The target is a bacterial plasmid stabilization system protein.

Target sequence: MKYNVFFLSDAEEDLYEIFNYKAKNDSVIKADKLLNNIEEVCKSLSNLPNKGHIPPELECISILDYKEIHHLPYRIIYQIINNNVYIHCILDGRRDIQEILLHRLLR

Starting nanobody, numbered sequentially along its chain: EVQLVESGGGLVQPGGSLTLSCAASGFTFRIYRFAWYRQAPGKKRELVAYIFMFGNTDYMKSVKGRFTISRDNAKNSVYLQMNSLRAEDTAVYYCAAARKKGNFLYWGQGTLVTVSS

Here is the predicted structure of the unmutated complex.
């Protein structure tokens, strides 16, 4: 019933970059709050793993085994394998992320 | 100045328990990964447990199910709960911090754990 949520190495690096950007451009306090909110959204997948949708960038090339949820402007790309949720990417959705997704997920 | 300060080591009987603590300062704790390493006399330092930014963990095979690594971002602290201790767990235990697994930038001075009758 309850899924385990894991942050993969690329996703942790994304979180590092997000924190540093927010801390430099706003404050450490707001950067910490942002990461708390992202964590909460990601960990909600333990109870509702299927609530995401297939990213359009992957669906259009028939890659259907990834799902996406949001903490705007961030897109969170994950995969369900057995009873586990693997967070692959946490990326600014205002960017063209198709090449990043293909590079990380299909390498 | 970066500091990692371990505490909680001591003498314990086989089958006993200890909790090690690591207090961190001088860097942004939240975005680092942490590990406990140990080094027995005459042996190489070995990874015991690892904790990721959001609390996922990894353990060496011989301590799985007996040891638990945890972190508290509010207290800037990392812990190692050690249960069912064995003589082979005797070592100096070190706290380490890294941005990536396997690339530890900061190390503590160590705390001695002795498991003996």
């Amino acid at each position: 019933m309850k899924y385990n949520v894991f942050f993969l190495s690329d996703a942790e690096e994304d979180l590092y970059e997000i924190f540093n950007y927010k801390a430099k451009n706003d404050s450490v306090i707001k950067a910490d709050k942002l990461l708390n909110n992202i964590e909460e959204v990601c960990k909600s997948l333990s109870n509702l793993p299927n609530k995401g949708h297939i990213p359009p960038e992957l669906e259009c090339i028939s890659i259907l085994d990834y799902k996406e949820i949001h903490h705007l402007p961030y897109r969170i790309i994950y995969q369900i394998i057995n009873n586990n949720v693997y967070i692959h990417c946490i990326l600014d959705g205002r960017r063209d992320i198709q090449e990043i997704l293909l590079h990380r997920l299909l390498r | 100045e970066v500091q990692l300060v371990e505490s909680g080591g001591g003498l314990v009987q086989p089958g006993g328990s200890l909790t090690l603590s690591c207090a961190a300062s001088g860097f942004t704790f939240r975005i680092y990964r942490f590990a406990w390493y140990r080094q027995a006399p005459g042996k190489k330092r070995e990874l015991v447990a690892y904790i990721f930014m959001f609390g996922n963990t990894d353990y060496m095979k011989s301590v799985k199910g007996r040891f638990t690594i945890s972190r508290d971002n509010a207290k800037n602290s990392v812990y190692l709960q050690m249960n069912s201790l064995r003589a082979e767990d005797t070592a100096v235990y070190y706290c380490a911090a890294a941005r990536k697994k396997g690339n530890f930038l900061y190390w503590g001075q160590g705390t001695l754990v002795t498991v003996s009758s």

All structures and binding effects described here are computed, not measured.

## Design 1

Problem: In the starting binder, Arg33 forms a salt bridge with target Glu12, while Phe54 rests against target Phe7, Leu15, Leu35 and Glu39. What do the substitutions R33K and F54E do together?

Solution: They are predicted to impair binding, so the starting design remains the incumbent, the best so far. No reliable pose emerges. Placing a negative charge among hydrophobic residues and beside target Glu39 is probably costly, though the lysine may contribute.

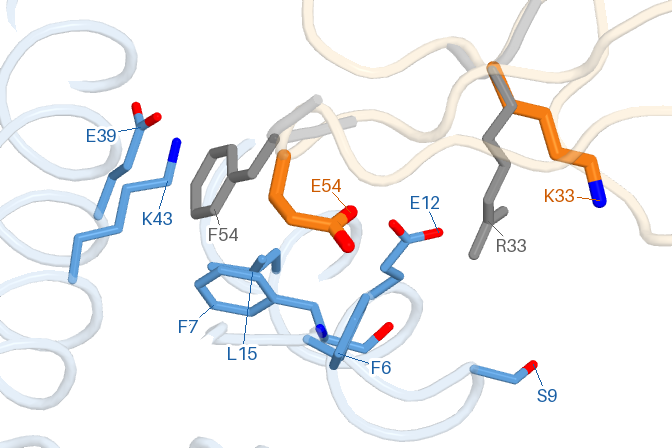
R33K and F54E are overlaid on the incumbent's pose near target Phe7, Glu12 and Glu39, with old side chains gray, new ones orange and target residues blue. Dashes in these pictures mark polar contacts in a single prediction; some don't hold up in repeat predictions, and the text doesn't count them.

## Design 2

Problem: Arg30, in the binder's CDR1 loop, makes salt bridges with target Asp32 and Glu39, hydrogen-bonds to Asn36 and lies against Leu35. How does R30N fare?

Solution: By the model, it is less likely to bind, and its placement is uncertain. Asparagine can hydrogen-bond, but presumably lacks the reach and charge that suit this acidic stretch of helix.

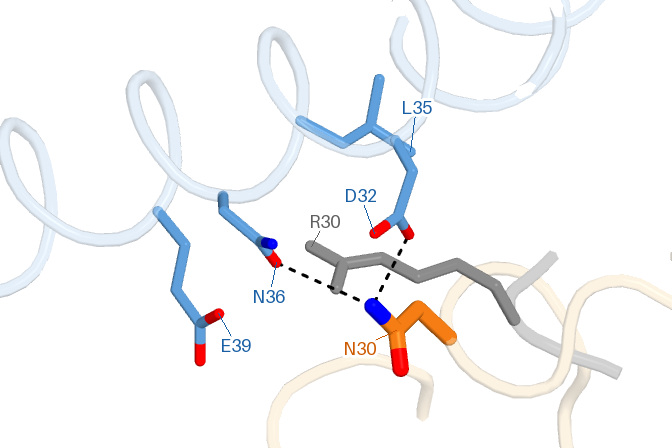
R30N is shown with target Asp32, Leu35, Asn36 and Glu39.

## Design 3

Problem: Binder Arg99, in CDR3, pairs with target Glu13 and meets Tyr16 through packing and a hydrogen bond. What happens when R99S accompanies R30G, at the position facing target Asp32 and Glu39?

Solution: The pair is predicted to impair binding. There is no dependable structure to inspect. Removing two positive partners of target carboxylates is a plausible cause, but their separate costs are unknown.

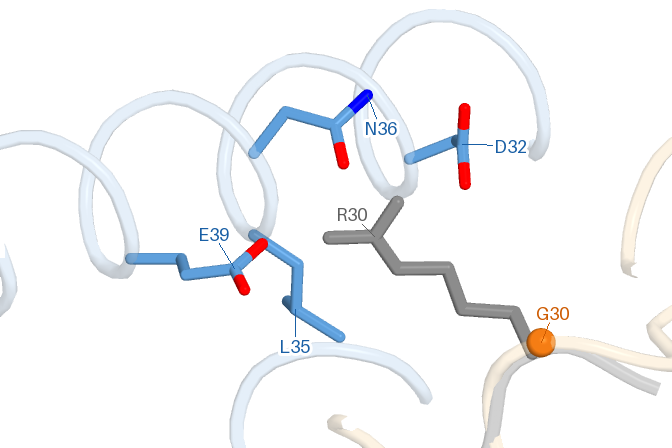
R30G appears beside target Asp32, Leu35, Asn36 and Glu39.

## Design 4

Problem: In the binder's CDR2, Met53 touches target Glu12 and Leu15 and has a backbone hydrogen bond with Glu12. With both an acid and a leucine nearby, what should we expect of M53K?

Solution: The model makes this design less likely to bind than the incumbent and cannot place it reliably. Lysine could in principle pair with the glutamate, but methionine's nonpolar contact with target Leu15 may matter more.

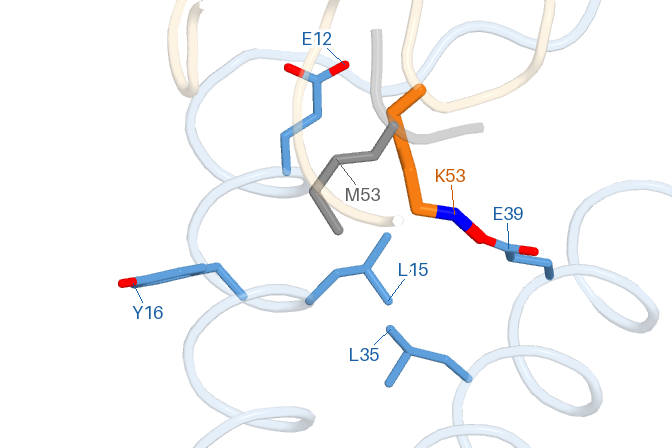
M53K is shown near target Glu12, Leu15 and Tyr16.

## Design 5

Problem: M53P changes the same binder residue against target Glu12 and Leu15, and K100R replaces a CDR3 lysine that only grazes target Glu13. Which way does the prediction move?

Solution: Binding is predicted to be impaired, with no trustworthy pose. Proline restricts the backbone and could distort CDR2. Exchanging lysine for arginine is chemically milder, although its effect is not isolated.

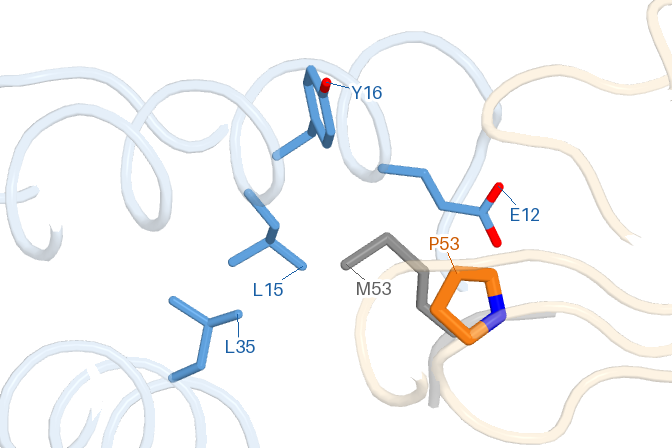
M53P appears with target Glu12, Leu15, Tyr16 and Leu35.

## Design 6

Problem: Binder Phe54 sits among target Phe7, Leu15, Leu35 and Glu39, its backbone hydrogen-bonded to Lys43. What does F54L, one hydrophobic residue for another, do?

Solution: This substitution alone is predicted to impair binding. The new contacts are uncertain, but hydrophobicity seems insufficient: a shorter, branched side chain may not reach across the patch.

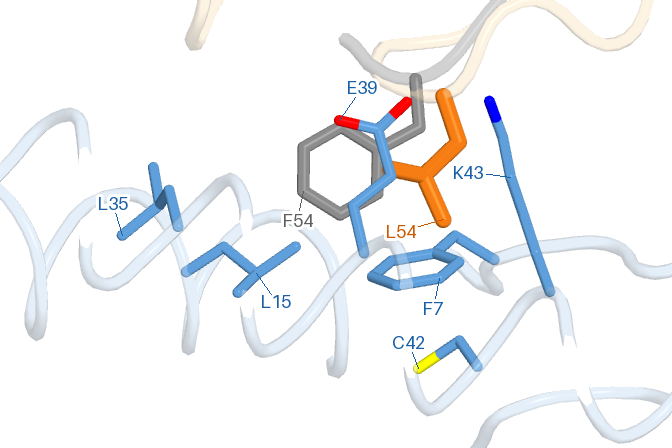
F54L is shown among target Phe7, Leu15, Leu35 and Glu39.

## Design 7

Problem: Binder Ile31 leans on target Tyr16 and Phe19, and binder Arg99 engages target Glu13 and Tyr16. How do I31Y and R99T compare with the incumbent?

Solution: They leave the nanobody less likely to bind, by the model, and no clear pose is found. Tyrosine might crowd the target's rings, threonine cannot keep the salt bridge, and either could be responsible.

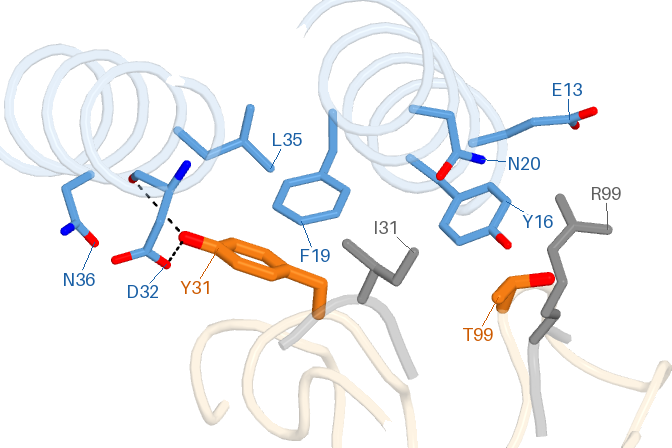
I31Y and R99T appear with target Glu13, Tyr16 and Phe19.

## Design 8

Problem: Binder Met53 and Phe54 both touch target Leu15, with the first also meeting target Glu12 and the second Phe7, Leu35 and Glu39. What follows from M53H with F54I?

Solution: The prediction is impaired binding. Without a settled pose, we can only suppose that a polar ring and a short, branched neighbour cover this hydrophobic surface less well.

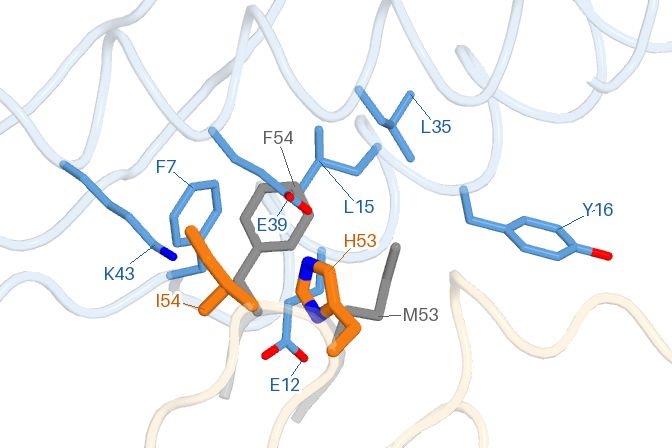
M53H and F54I are shown near target Phe7, Glu12, Leu15 and Leu35.

## Design 9

Problem: Binder Asn56 hydrogen-bonds to the backbone of a target strand at Val5 and Phe7 and touches Phe6. Binder Arg30 pairs with target Asp32 and Glu39. What of R30F with N56T?

Solution: This design is less likely to bind, according to the model, which leaves its geometry unresolved. Phenylalanine cannot form salt bridges, and threonine may not reach the strand as the amide does.

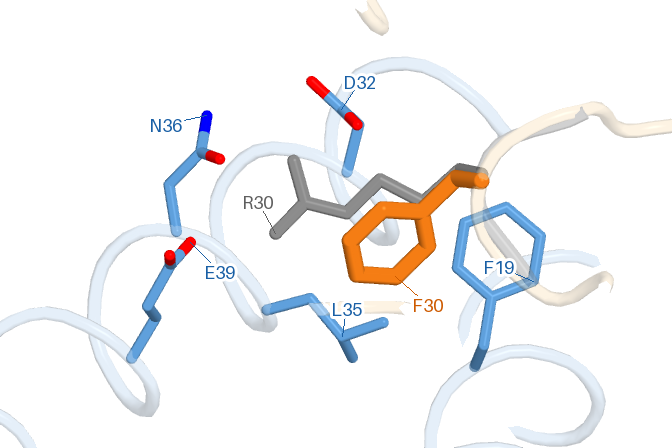
R30F is overlaid on the incumbent's pose beside target Phe19, Asp32, Leu35 and Glu39.

## Design 10

Problem: Binder Phe52 lies against target Glu12, and binder Met53 against target Glu12 and Leu15. F52Y and M53N make both positions more polar. What is the result?

Solution: Together they are predicted to impair binding. No convincing complex is obtained. Poorer nonpolar contact with target Leu15 would fit the earlier methionine replacements, but the tyrosine cannot be judged separately.

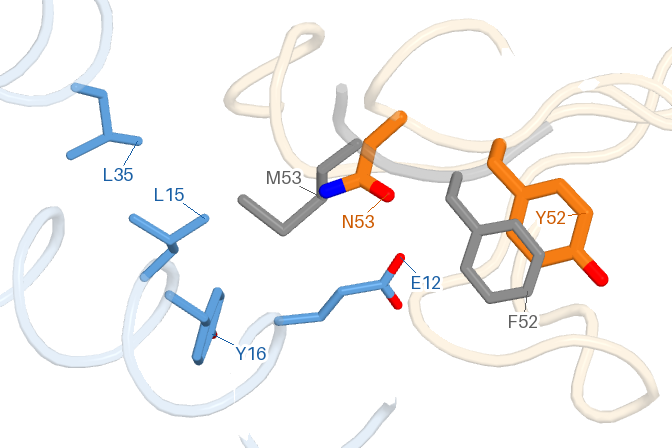
F52Y and M53N appear with target Glu12, Leu15 and Tyr16.

## Design 11

Problem: I31D alters the binder's contact with target Tyr16 and Phe19, while F54M alters its contact with target Phe7, Leu15, Leu35 and Glu39. How does this combination do?

Solution: By the model, binding becomes less likely, and the pose is in doubt. Aspartate is plausibly a poor partner for aromatic rings, so this pair says little about methionine itself.

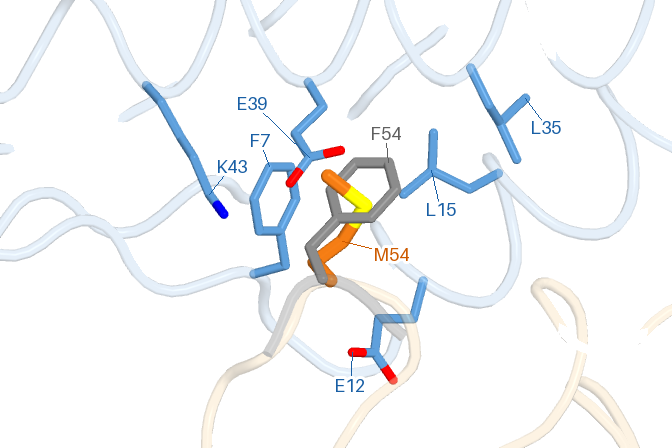
F54M is overlaid on the incumbent's pose among target Phe7, Leu15, Leu35 and Glu39.

## Design 12

Problem: Binder Arg30 forms salt bridges with target Asp32 and Glu39, as binder Arg33 does with target Glu12. What happens with R30Y and R33Y?

Solution: The two tyrosines are predicted to impair binding, and the starting design stays the incumbent. Their contacts cannot be assigned. Losing binder Arg30 could be enough to explain this, as design 2 suggests.

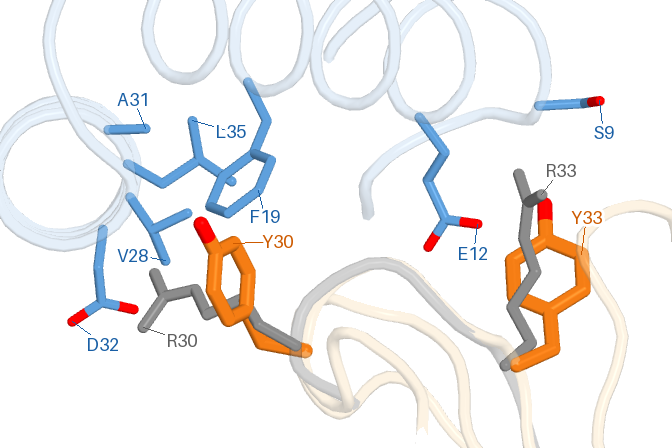
R30Y and R33Y are overlaid on the incumbent's pose near target Glu12, Phe19 and Asp32.

## Design 13

Problem: I31V trims the binder residue touching target Tyr16 and Phe19, and R33S replaces the arginine paired with target Glu12. Where does this design stand?

Solution: It is predicted to improve binding and becomes the incumbent, carrying both substitutions forward. Binder Val31 keeps both aromatic contacts, while Ser33 has no stable partner on the target. Binder Phe52 gains contact with target Phe7, but binder Arg30 loses its bridge to target Glu39, and binder Met53 disengages from target Glu12.

These contacts do not readily explain the gain. Perhaps smaller side chains let the loops settle more comfortably, though neither substitution can be credited alone.

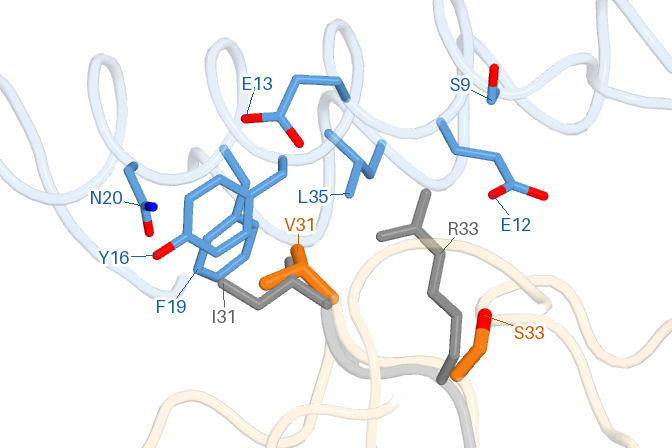
I31V and R33S are shown with target Glu12, Tyr16 and Phe19.

## Design 14

Problem: Binder Ser33 makes no lasting target contact, and binder Phe54 still meets target Phe7, Leu15, Leu35, Glu39 and Lys43. What do S33H and F54M bring?

Solution: The model finds this design more likely to bind, and both substitutions pass into the new incumbent. Binder His33 only brushes target Glu12. Binder Met54 lies against target Phe7, Glu12, Leu15 and Glu39, with a backbone hydrogen bond to Glu12 in place of Lys43. Binder Arg30 regains target Glu39 and binder Met53 again touches target Glu12, while binder Phe52 leaves target Phe7.

Long, flexible methionine may fit the patch in a way leucine cannot, although the histidine could share the credit. F54M also appears in design 11, a reminder that a pair's outcome is not a verdict on each member.

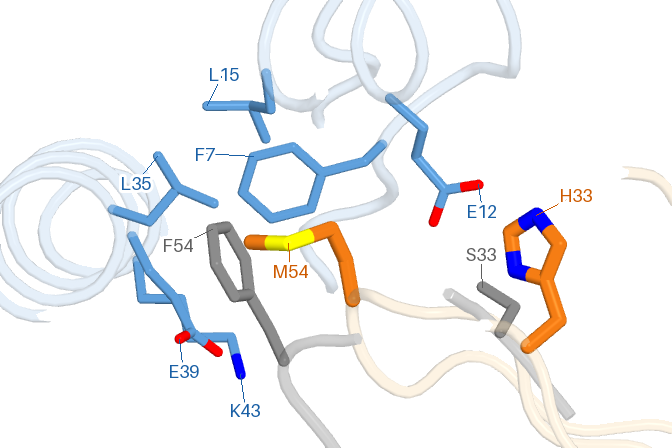
S33H and F54M appear with target Phe7, Glu12, Leu15 and Glu39.

## Design 15

Problem: In this incumbent, binder Val31 rests on target Tyr16 and Phe19, while binder Asn56 only skims target Val5, Phe6 and Phe7. What do you expect from V31G and N56D?

Solution: They are predicted to impair binding severely, and neither is kept. No credible pose remains. Glycine removes the side chain facing the rings and may loosen CDR1, while aspartate could be repelled by the strand's carbonyl oxygens.

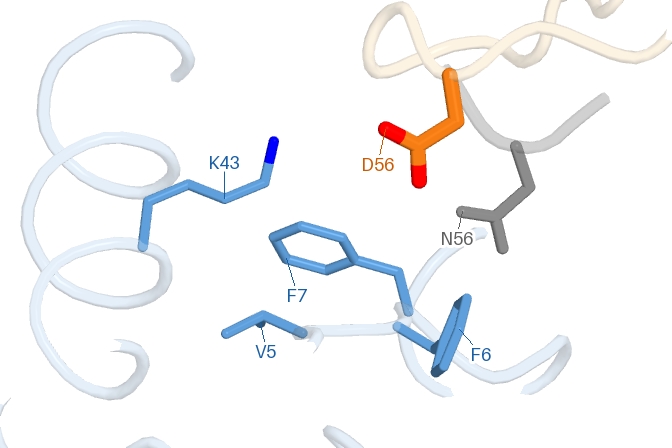
N56D is shown beside target Val5, Phe6, Phe7 and Lys43.

## Design 16

Problem: Binder Phe52 presses its ring against target Glu12. What does F52H do on its own?

Solution: It is predicted to improve binding, and this design takes over as incumbent. Binder His52 touches target Phe7 and Glu12 and hydrogen-bonds to the latter. Histidine probably suits this spot because it keeps a flat ring while offering the glutamate a polar partner.

Nearby, binder Met54 reaches target Ile38, and its backbone hydrogen bond switches from target Glu12 to Lys43. Binder Asn56 bonds to the backbone of target Val5. In exchange, binder Arg30 loses its bridge to target Asp32, and binder Met53 its contact with target Glu12.

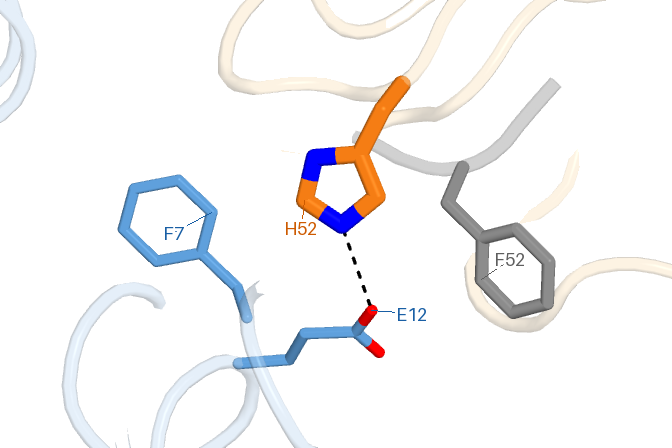
F52H appears with target Phe7 and Glu12.

## Design 17

Problem: Binder Gly55 has only marginal contact with target Glu39 and Lys43, while binder Arg99 pairs with target Glu13 and leans on Tyr16. How do G55F and R99E fare?

Solution: The design is far less likely to bind, by the model, so the incumbent stands. Binder Phe55 does pack against target Val5, Phe7, Glu39, Cys42 and Lys43, but binder Glu99 finds no steady partner. Binder Met53 regains target Glu12, yet hydrogen bonds vanish from binder Met54 and Asn56 to target Lys43, and from binder Lys100 to target Ser9. Charge reversal near target Glu13, disturbance by the new ring, or both may outweigh the added packing.

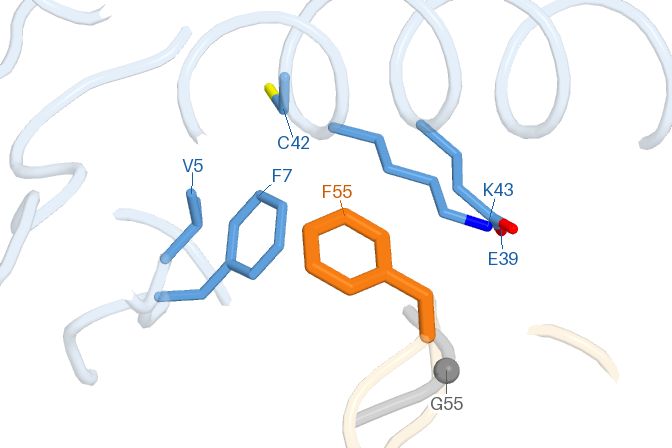
G55F is shown among target Val5, Phe7, Glu39, Cys42 and Lys43.

## What the predictions favor

Design 16 is the best overall. It carries I31V, R33H, F52H and F54M and is far more likely to bind than the start, by the model, though its interface is predicted with only moderate confidence.

Final sequence: EVQLVESGGGLVQPGGSLTLSCAASGFTFRVYHFAWYRQAPGKKRELVAYIHMMGNTDYMKSVKGRFTISRDNAKNSVYLQMNSLRAEDTAVYYCAAARKKGNFLYWGQGTLVTVSS

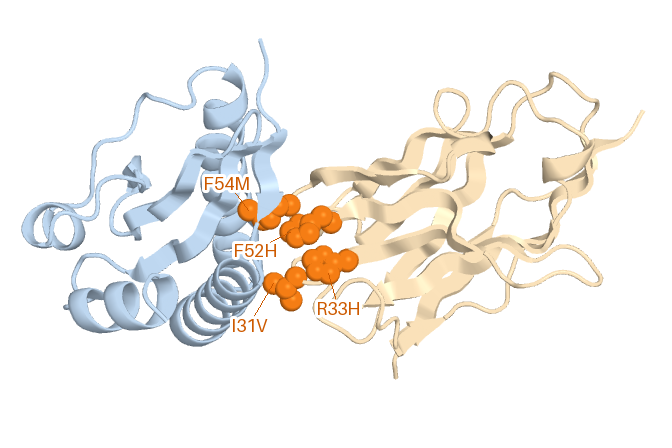
The final complex is shown with the target pale blue, the binder pale orange and side chains that differ from the start as orange spheres.

The predictions favor a nonpolar centre flanked by positive charges. Binder Thr28 and a compact hydrophobic Val31 meet target Phe19, with Val31 also on target Tyr16. Flexible binder Met53 and Met54 cover target Leu15, the latter extending to target Phe7 and Ile38. Around them, binder Arg30 pairs with target Glu39, and binder Arg99 and Lys100 with target Glu13. A hydrogen-bonding ring at binder position 52 suits target Glu12, and the amide of binder Asn56 holds the target's strand. Binder position 33 needs no salt bridge.

Single substitutions argue against asparagine at binder position 30, lysine at 53 and leucine at 54. Paired substitutions suggest, less firmly, keeping binder Arg99 and avoiding glycine or tyrosine at position 31 and acidic side chains at 31, 54, 56 and 99.